Minibinder edits against the acyltransferase LktC

The target is leukotoxin-activating lysine-acyltransferase LktC from Mannheimia haemolytica serotype A1.

Target sequence: MNQSYFNLLGNITWLWMNSSLHKEWSCELLARNVIPAIENEQYMLLIDNGIPIAYCSWADLNLETEVKYIKDINSLTPEEWQSGDRRWIIDWVAPFGHSQLLYKKMCQKYPDMIVRSIRFYPKQKELGKIAYFKGGKLDKKTAKKRFDTYQEELATALKNEFNFIKK

Starting binder sequence: SDFEEFLEKKKEAKKQLIVLNNLFFNVKHKEDDKSSKKFKKAKEKAKKILDDDDADWDDLDEAKDLLAEMFEIILEIILAPVEFDDFGN

The two are predicted to dock like this:
């Protein structure tokens, strides 16, 4: 690892420390969620006047790995972040109010992407939600059709996994 | 033995209950709606059966039906109409 790597880790850790969601998380969770993003270059970090202001990371999963992730958001190995092309936001940290800017920058960088995220709402602690995002140039009807296909494939994969619930 | 098979199936059902609860936690967006209350009721009933040392094969089948009900609720959430999130844009 070089100095540039440690500078990235430092910037991202600073954002975590200022996040009400992330500041109570362990160093193990920091390592599990951040190191693969840096090593795989699957992140966006926004800096303003030398100060980090927003960060997100993503993984590109195959269907099998997606099933694993939705069952346990802490289950991914570093290799699994690049297992396929079904993109999920892994982490989103904008503690100073820059979520809209981060979103705009991601939509500009990936104008044709579709991406899902499991979002937690702090006032409802423990509650997740699958959120759906699209790139800036992809129309909503096309994006919705691709998401409908993804959700149907996920539902089918879950049915196959849980078939042993019924004798 | 029949008793050994029962214990293994009961242990398996307990694992499924945990996994279904984690899935629900990750996909559910409202805590107090009708489907959440139905899921929680099914979960508590299944847990009660699976924690009962006097439960038999019929009780285990009932618990598995409750697990299937929980799973169907999760599938309905996963297949719900897509709504885009744009962070207020």
């Amino acid at each position: 690892m070089n100095q540039s790597y440690f500078n990235l880790l430092g910037n991202i850790t600073w954002l975590w420390m200022n996040s009400s969601l992330h500041k109570e998380w362990s160093c193990e969770l920091l390592a599990r969620n951040v190191i693969p993003a840096i090593e795989n270059e699957q992140y966006m970090l926004l800096i303003d006047n030398g100060i980090p202001i927003a960060y997100c990371s993503w993984a590109d999963l195959n269907l099998e790995t997606e099933v694993k992730y939705i069952k346990d958001i802490n289950s991914l190995t570093p290799e699994e972040w690049q297992s396929g092309d079904r993109r999920w936001i892994i982490d989103w940290v904008a503690p100073f109010g820059h979520s809209q800017l981060l979103y705009k920058k991601m939509c500009q960088k990936y104008p044709d992407m579709i991406v899902r995220s499991i979002r937690f709402y702090p006032k409802q602690k423990e509650l997740g939600k699958i959120a759906y995002f699209k790139g800036g140039k992809l129309d909503k009807k096309t994006a919705k059709k691709r998401f409908d296909t993804y959700q149907e494939e996920l539902a089918t994969a879950l049915k196959n996994e849980f078939n042993f619930i019924k004798k | 033995s029949d008793f050994e098979e029962f214990l293994e199936k009961k242990k398996e059902a307990k694992k499924q209950l945990i996994v279904l609860n984690n899935l629900f936690f990750n996909v559910k967006h409202k805590e107090d709606d009708k489907s959440s209350k139905k899921f929680k009721k099914a979960k508590e009933k299944a847990k009660k059966i699976l924690d009962d040392d006097d439960a038999d094969w019929d009780d285990l089948d009932e618990a598995k039906d409750l697990l299937a009900e929980m799973f169907e609720i999760i599938l309905e959430i996963i297949l719900a109409p897509v709504e885009f999130d744009d962070f207020g844009n």

All structures and outcomes here are computed predictions, untested by experiment.

1. Q: Is H29G/F71L predicted to render the starting binder less effective at binding? A: No, more effective. Binder loop residue 29 trades packing on target K129 for a backbone hydrogen bond with target G128, perhaps helped by glycine's flexibility. In helix 3, the smaller L71 keeps target F162 and exchanges L158 and K159 for F164. Either edit could be responsible, and both enter the running best.

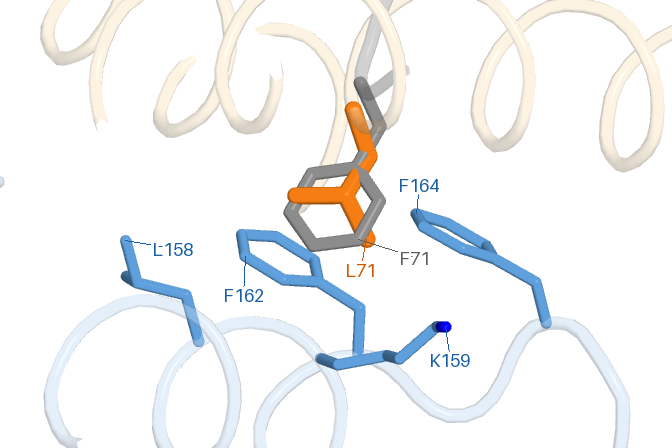
F71L beside target L158, K159, F162 and F164, with the old side chain gray, the new one orange and target residues blue. In every panel, a dashed line is a polar contact in that particular model; the text counts only contacts that most of the models share.

2. Q: In what direction, if any, would E12V/V19N move predicted binding? A: It stays about level. In helix 1, V12 only grazes target I165, while the polar N19 lies against target K71 and F162 as valine did, suggesting that this position need not be hydrophobic. Neither edit is kept.

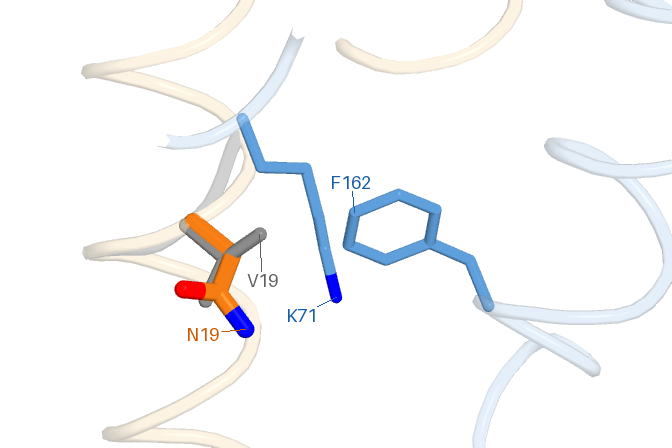
V19N beside target K71 and F162.

3. Q: Is the binder expected to bind better with E12T/V82F? A: No, about the same. T12 hardly reaches target F164. In the binder's tail, F82 keeps valine's contacts with target Y132 and F147 and adds K144, so the ring seems to fit without evident benefit. The running best stands.

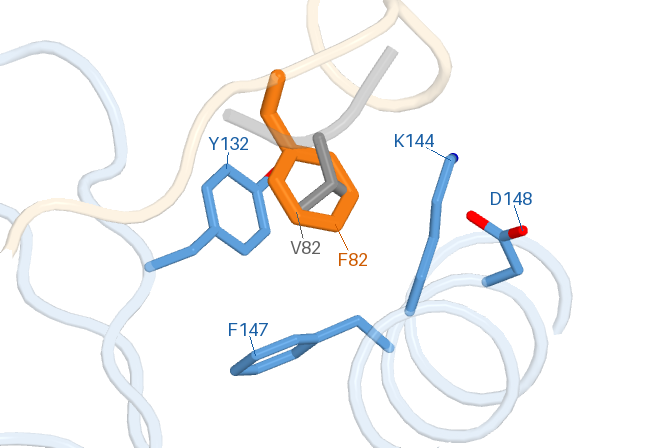
V82F beside target Y132, K144, F147 and D148.

4. Q: Does L20F/L23W/I78L reduce predicted affinity? A: Yes, it falls sharply. F20 still meets target F162 and W23 adds target K71, but nearby binder V19 loses both. In helix 3, L78 gives up isoleucine's packing and backbone hydrogen bond with target Q151. Aromatic crowding along helix 1 or the lost Q151 contact could be responsible. The mutant is discarded.

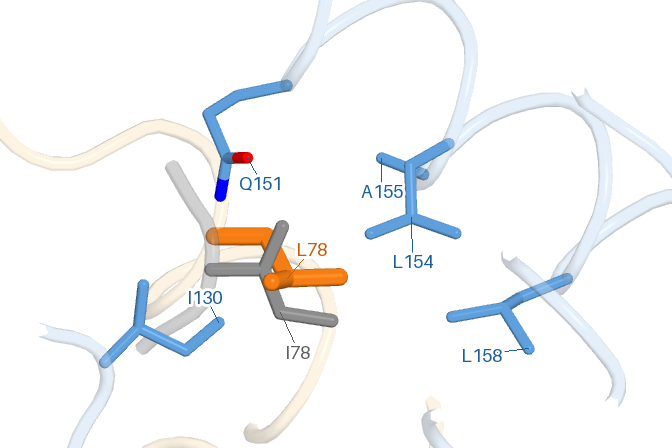
I78L beside target I130, Q151, L154, A155 and L158.

5. Q: What is the expected binding outcome of G29N/L79K relative to the running best? A: Likely impaired. N29 loses glycine's backbone hydrogen bond with target G128, possibly because asparagine restricts the loop's shape. In helix 3, K79 stays against target E152 and A155 but leaves Q151. Neither edit is kept.

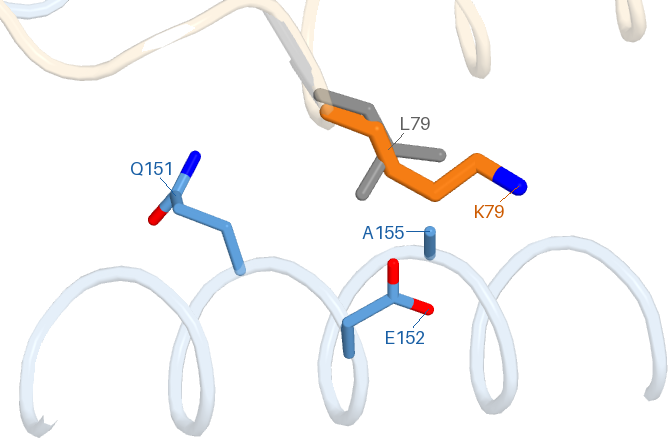
L79K beside target Q151, E152 and A155.

6. Q: Is the F25H/L79K mutant predicted to bind worse than the running best? A: No, it is roughly equivalent. In helix 1, H25 replaces packing on target F120 and L127 with a hydrogen bond to the target E126 backbone. K79 retains only target A155. Since L79K is tolerated here, G29N looks the likelier cause of the previous decline. The running best is unchanged.

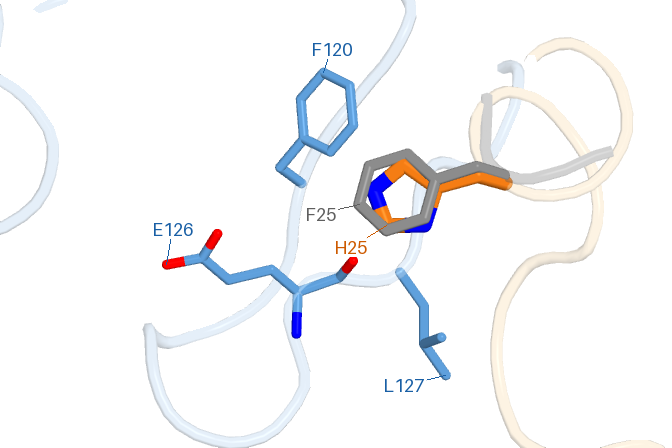
F25H beside target F120, E126 and L127.

7. Q: Is L23T/K28A/G88I predicted to make the binder less effective? A: No, more effective. In the tail, I88 supplies a side chain that rests on target Q100, which glycine only skimmed. T23 largely withdraws from target I70 and L158, and A28 loses target L127 while keeping its backbone bond to G128. The added tail packing may outweigh these losses, though no edit is isolated. All three are carried forward.

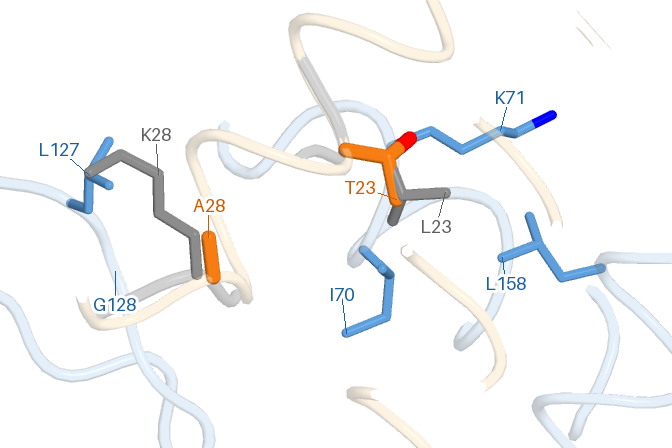
L23T/K28A beside target I70, K71, L127, G128 and L158.

8. Q: Which way, if any, would A28L/K30L/F84L move predicted binding? A: Downward. L28 gains target L127, while L30 makes no lasting contact. In the tail, L84 stays among target Y132, K134, K140, K144 and F147 but no longer reaches A143. Binder D85 also loses its salt bridge to target R119, and binder F87 leaves target W92. A looser tail may contribute, but the cause is unresolved. The edits are dropped.

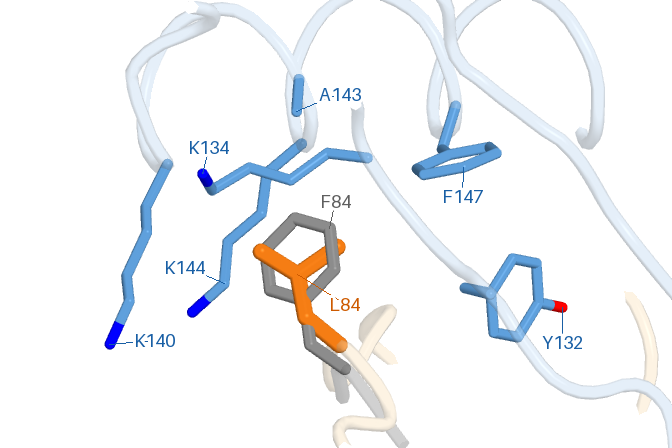
F84L beside target Y132, K134, K140, A143, K144 and F147.

9. Q: Is binding expected to be better with L71V/F87L/N89Q? A: No, about the same. The shorter V71 keeps only target F162. L87 loses target R119 but holds the aromatic W92, Y103 and F133, while Q89 gains a hydrogen bond to the target G97 backbone. Gains and losses may cancel, and the running best stays.

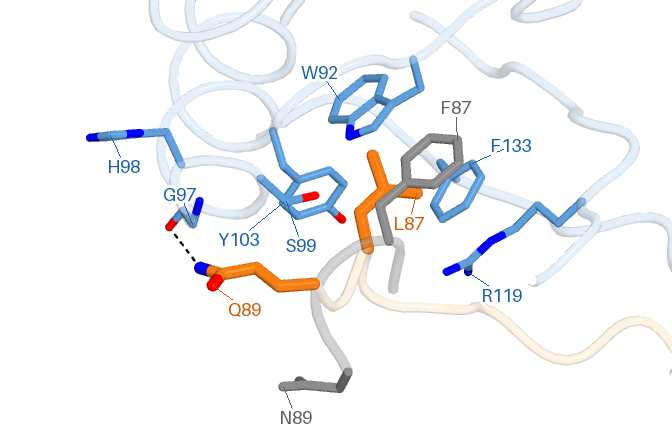
F87L/N89Q beside target W92, G97, S99, Y103, R119 and F133.

10. Q: Does N26Y/A68W/D85I reduce modelled affinity? A: Yes, it seems to decrease. Y26 spreads over target D72, I73, I118 and F120 but loses asparagine's hydrogen bond to the target I70 backbone. In helix 3, W68 trades target F164 for K159, F162, N163 and K166. I85 forfeits the salt bridge to target R119 and the hydrogen bond to Y121. The added packing may not repay the lost polar bonds. Nothing is carried forward.

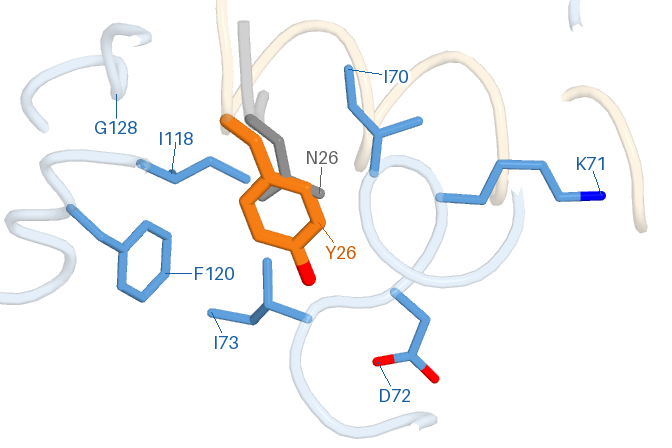
N26Y beside target I70, D72, I73, I118 and F120.

11. Q: How is F25Q/D61N expected to bind relative to the running best? A: Likely slightly better. Q25 gives up packing on target F120, E126 and L127 but keeps its backbone bond to G128, which binder V27 now also bonds. In helix 3, N61 swaps a salt bridge with target K167 for a hydrogen bond to its backbone, and binder D2 and E5 pair with that lysine instead. These new polar links may explain the small gain. Both edits join the running best.

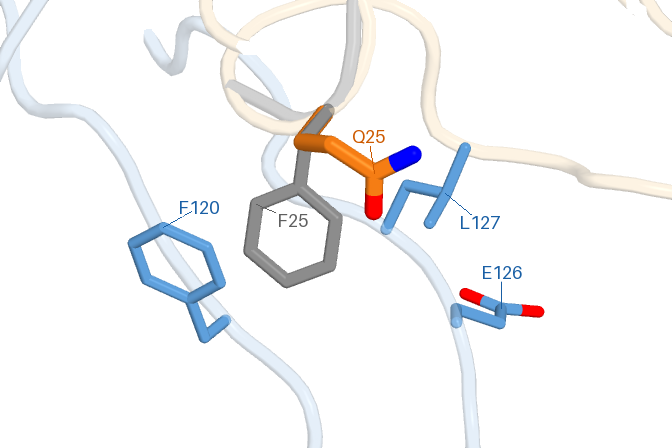
F25Q beside target F120, E126 and L127.

12. Q: Is the Q25N/K64L mutant predicted to bind worse than the running best? A: No, it is comparable. N25 keeps the backbone bond to target G128 and touches L127. In helix 3, L64 lies against target F164 and K166 but loses lysine's hydrogen bond to I165. Extra packing may offset the lost polar contacts, which include the salt bridges to target K167. Neither edit is kept.

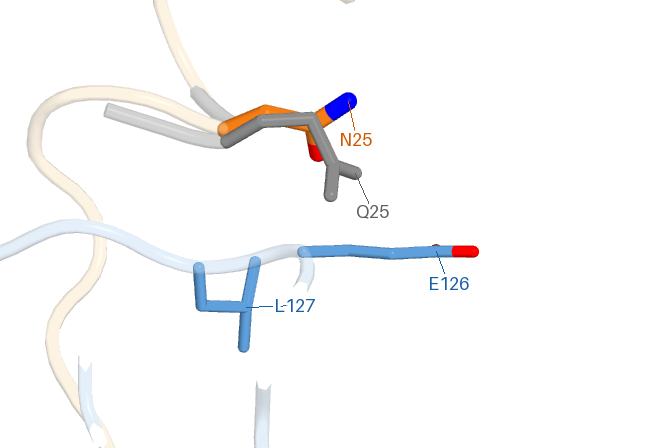
Q25N beside target E126 and L127.

13. Q: Is N26W/I78Q/L79K predicted to render the binder less effective? A: Yes, far less effective. The mutant cannot be placed reliably on the target, so its contacts are unknown. Tryptophan may be too bulky where binder N26 bonded to target I70, and polar residues at 78 and 79 may suit the hydrophobic target L154 and A155 poorly. The running best stands.

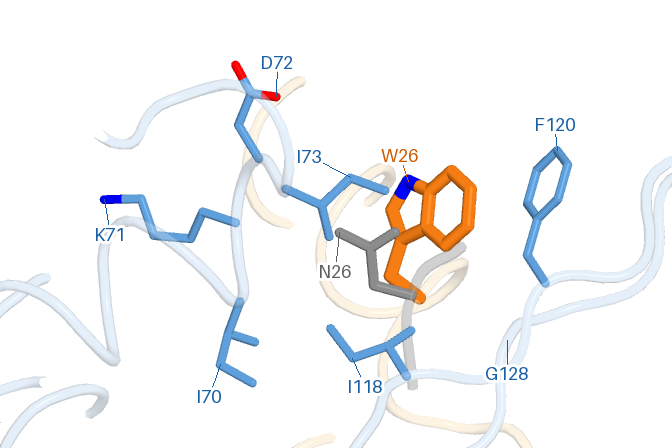
N26W with target I70, K71, D72, I73, I118 and F120.

14. Q: In what direction, if any, would Q16F/F84L move predicted binding? A: Slightly downward. In helix 1, F16 meets target F162 and F164 just as glutamine did. The smaller L84 loses target K134 and A143, and binder N26 loses its backbone bond to target K129. Either loss might contribute. The edits are dropped.

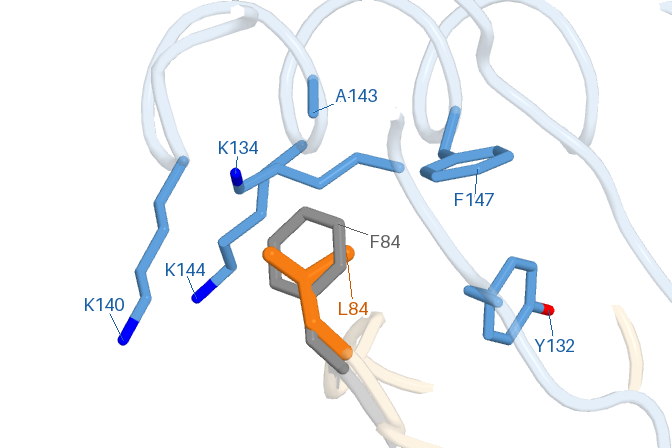
F84L among target Y132, K134, K140, A143, K144 and F147.

15. Q: Is the binder expected to bind better with F84L/D85S/I88N? A: No, about the same. L84 loses target A143 and K144. S85 loses the salt bridge to target R119 but keeps the backbone bond to Y132, and N88 leaves target W92, R119 and F133. The contacts do not explain why these losses cost so little, but F84L evidently need not bring a decline. The running best is retained.

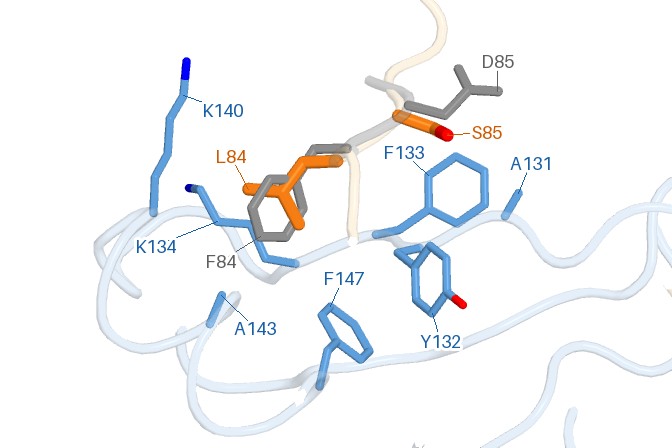
F84L/D85S beside target A131, Y132, F133, K134, K140, A143 and F147.

The overall best is mutant 11, which carries L23T/F25Q/K28A/H29G/D61N/F71L/G88I. Its interface is modelled with confidence, and it is predicted to bind far better than the start.

Final binder sequence: SDFEEFLEKKKEAKKQLIVLNNTFQNVAGKEDDKSSKKFKKAKEKAKKILDDDDADWDDLNEAKDLLAEMLEIILEIILAPVEFDDFIN

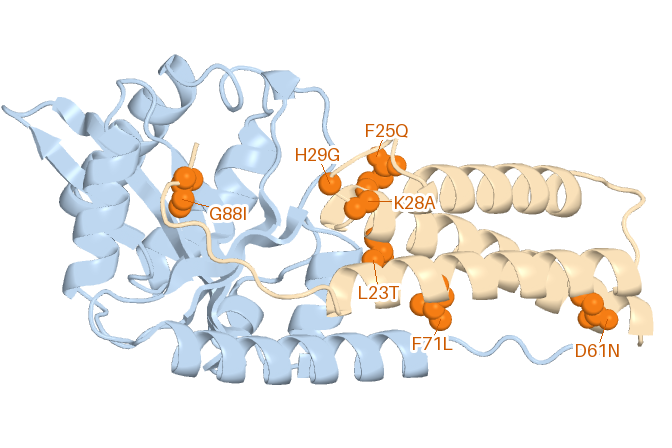
The final complex, with the target pale blue, the binder pale orange and side chains that differ from the start as orange spheres.

The predictions favor backbone pairing between binder residues 25–29 and target L127–K129, with glycine at 29 and an asparagine at 26 that also bonds to target I70. Position 25 accepts polar side chains. On helix 3, they favor aliphatic L71, L75 and I78 against the target surface from Q151 to F164. Binder N61 and the acidic D2, E5 and D65 complement target K166 and K167.

In the tail, the favored design sets F84 against target Y132, A143 and F147, pairs the backbone of residue 85 with target Y132, and places the hydrophobic I88 on target W92 and F133, although these positions tolerate some substitution.

The predictions argue against large aromatics at binder positions 20, 23 and 26, and against replacing G29 or I78. Each warning rests on mutants with several edits, so individual blame remains uncertain.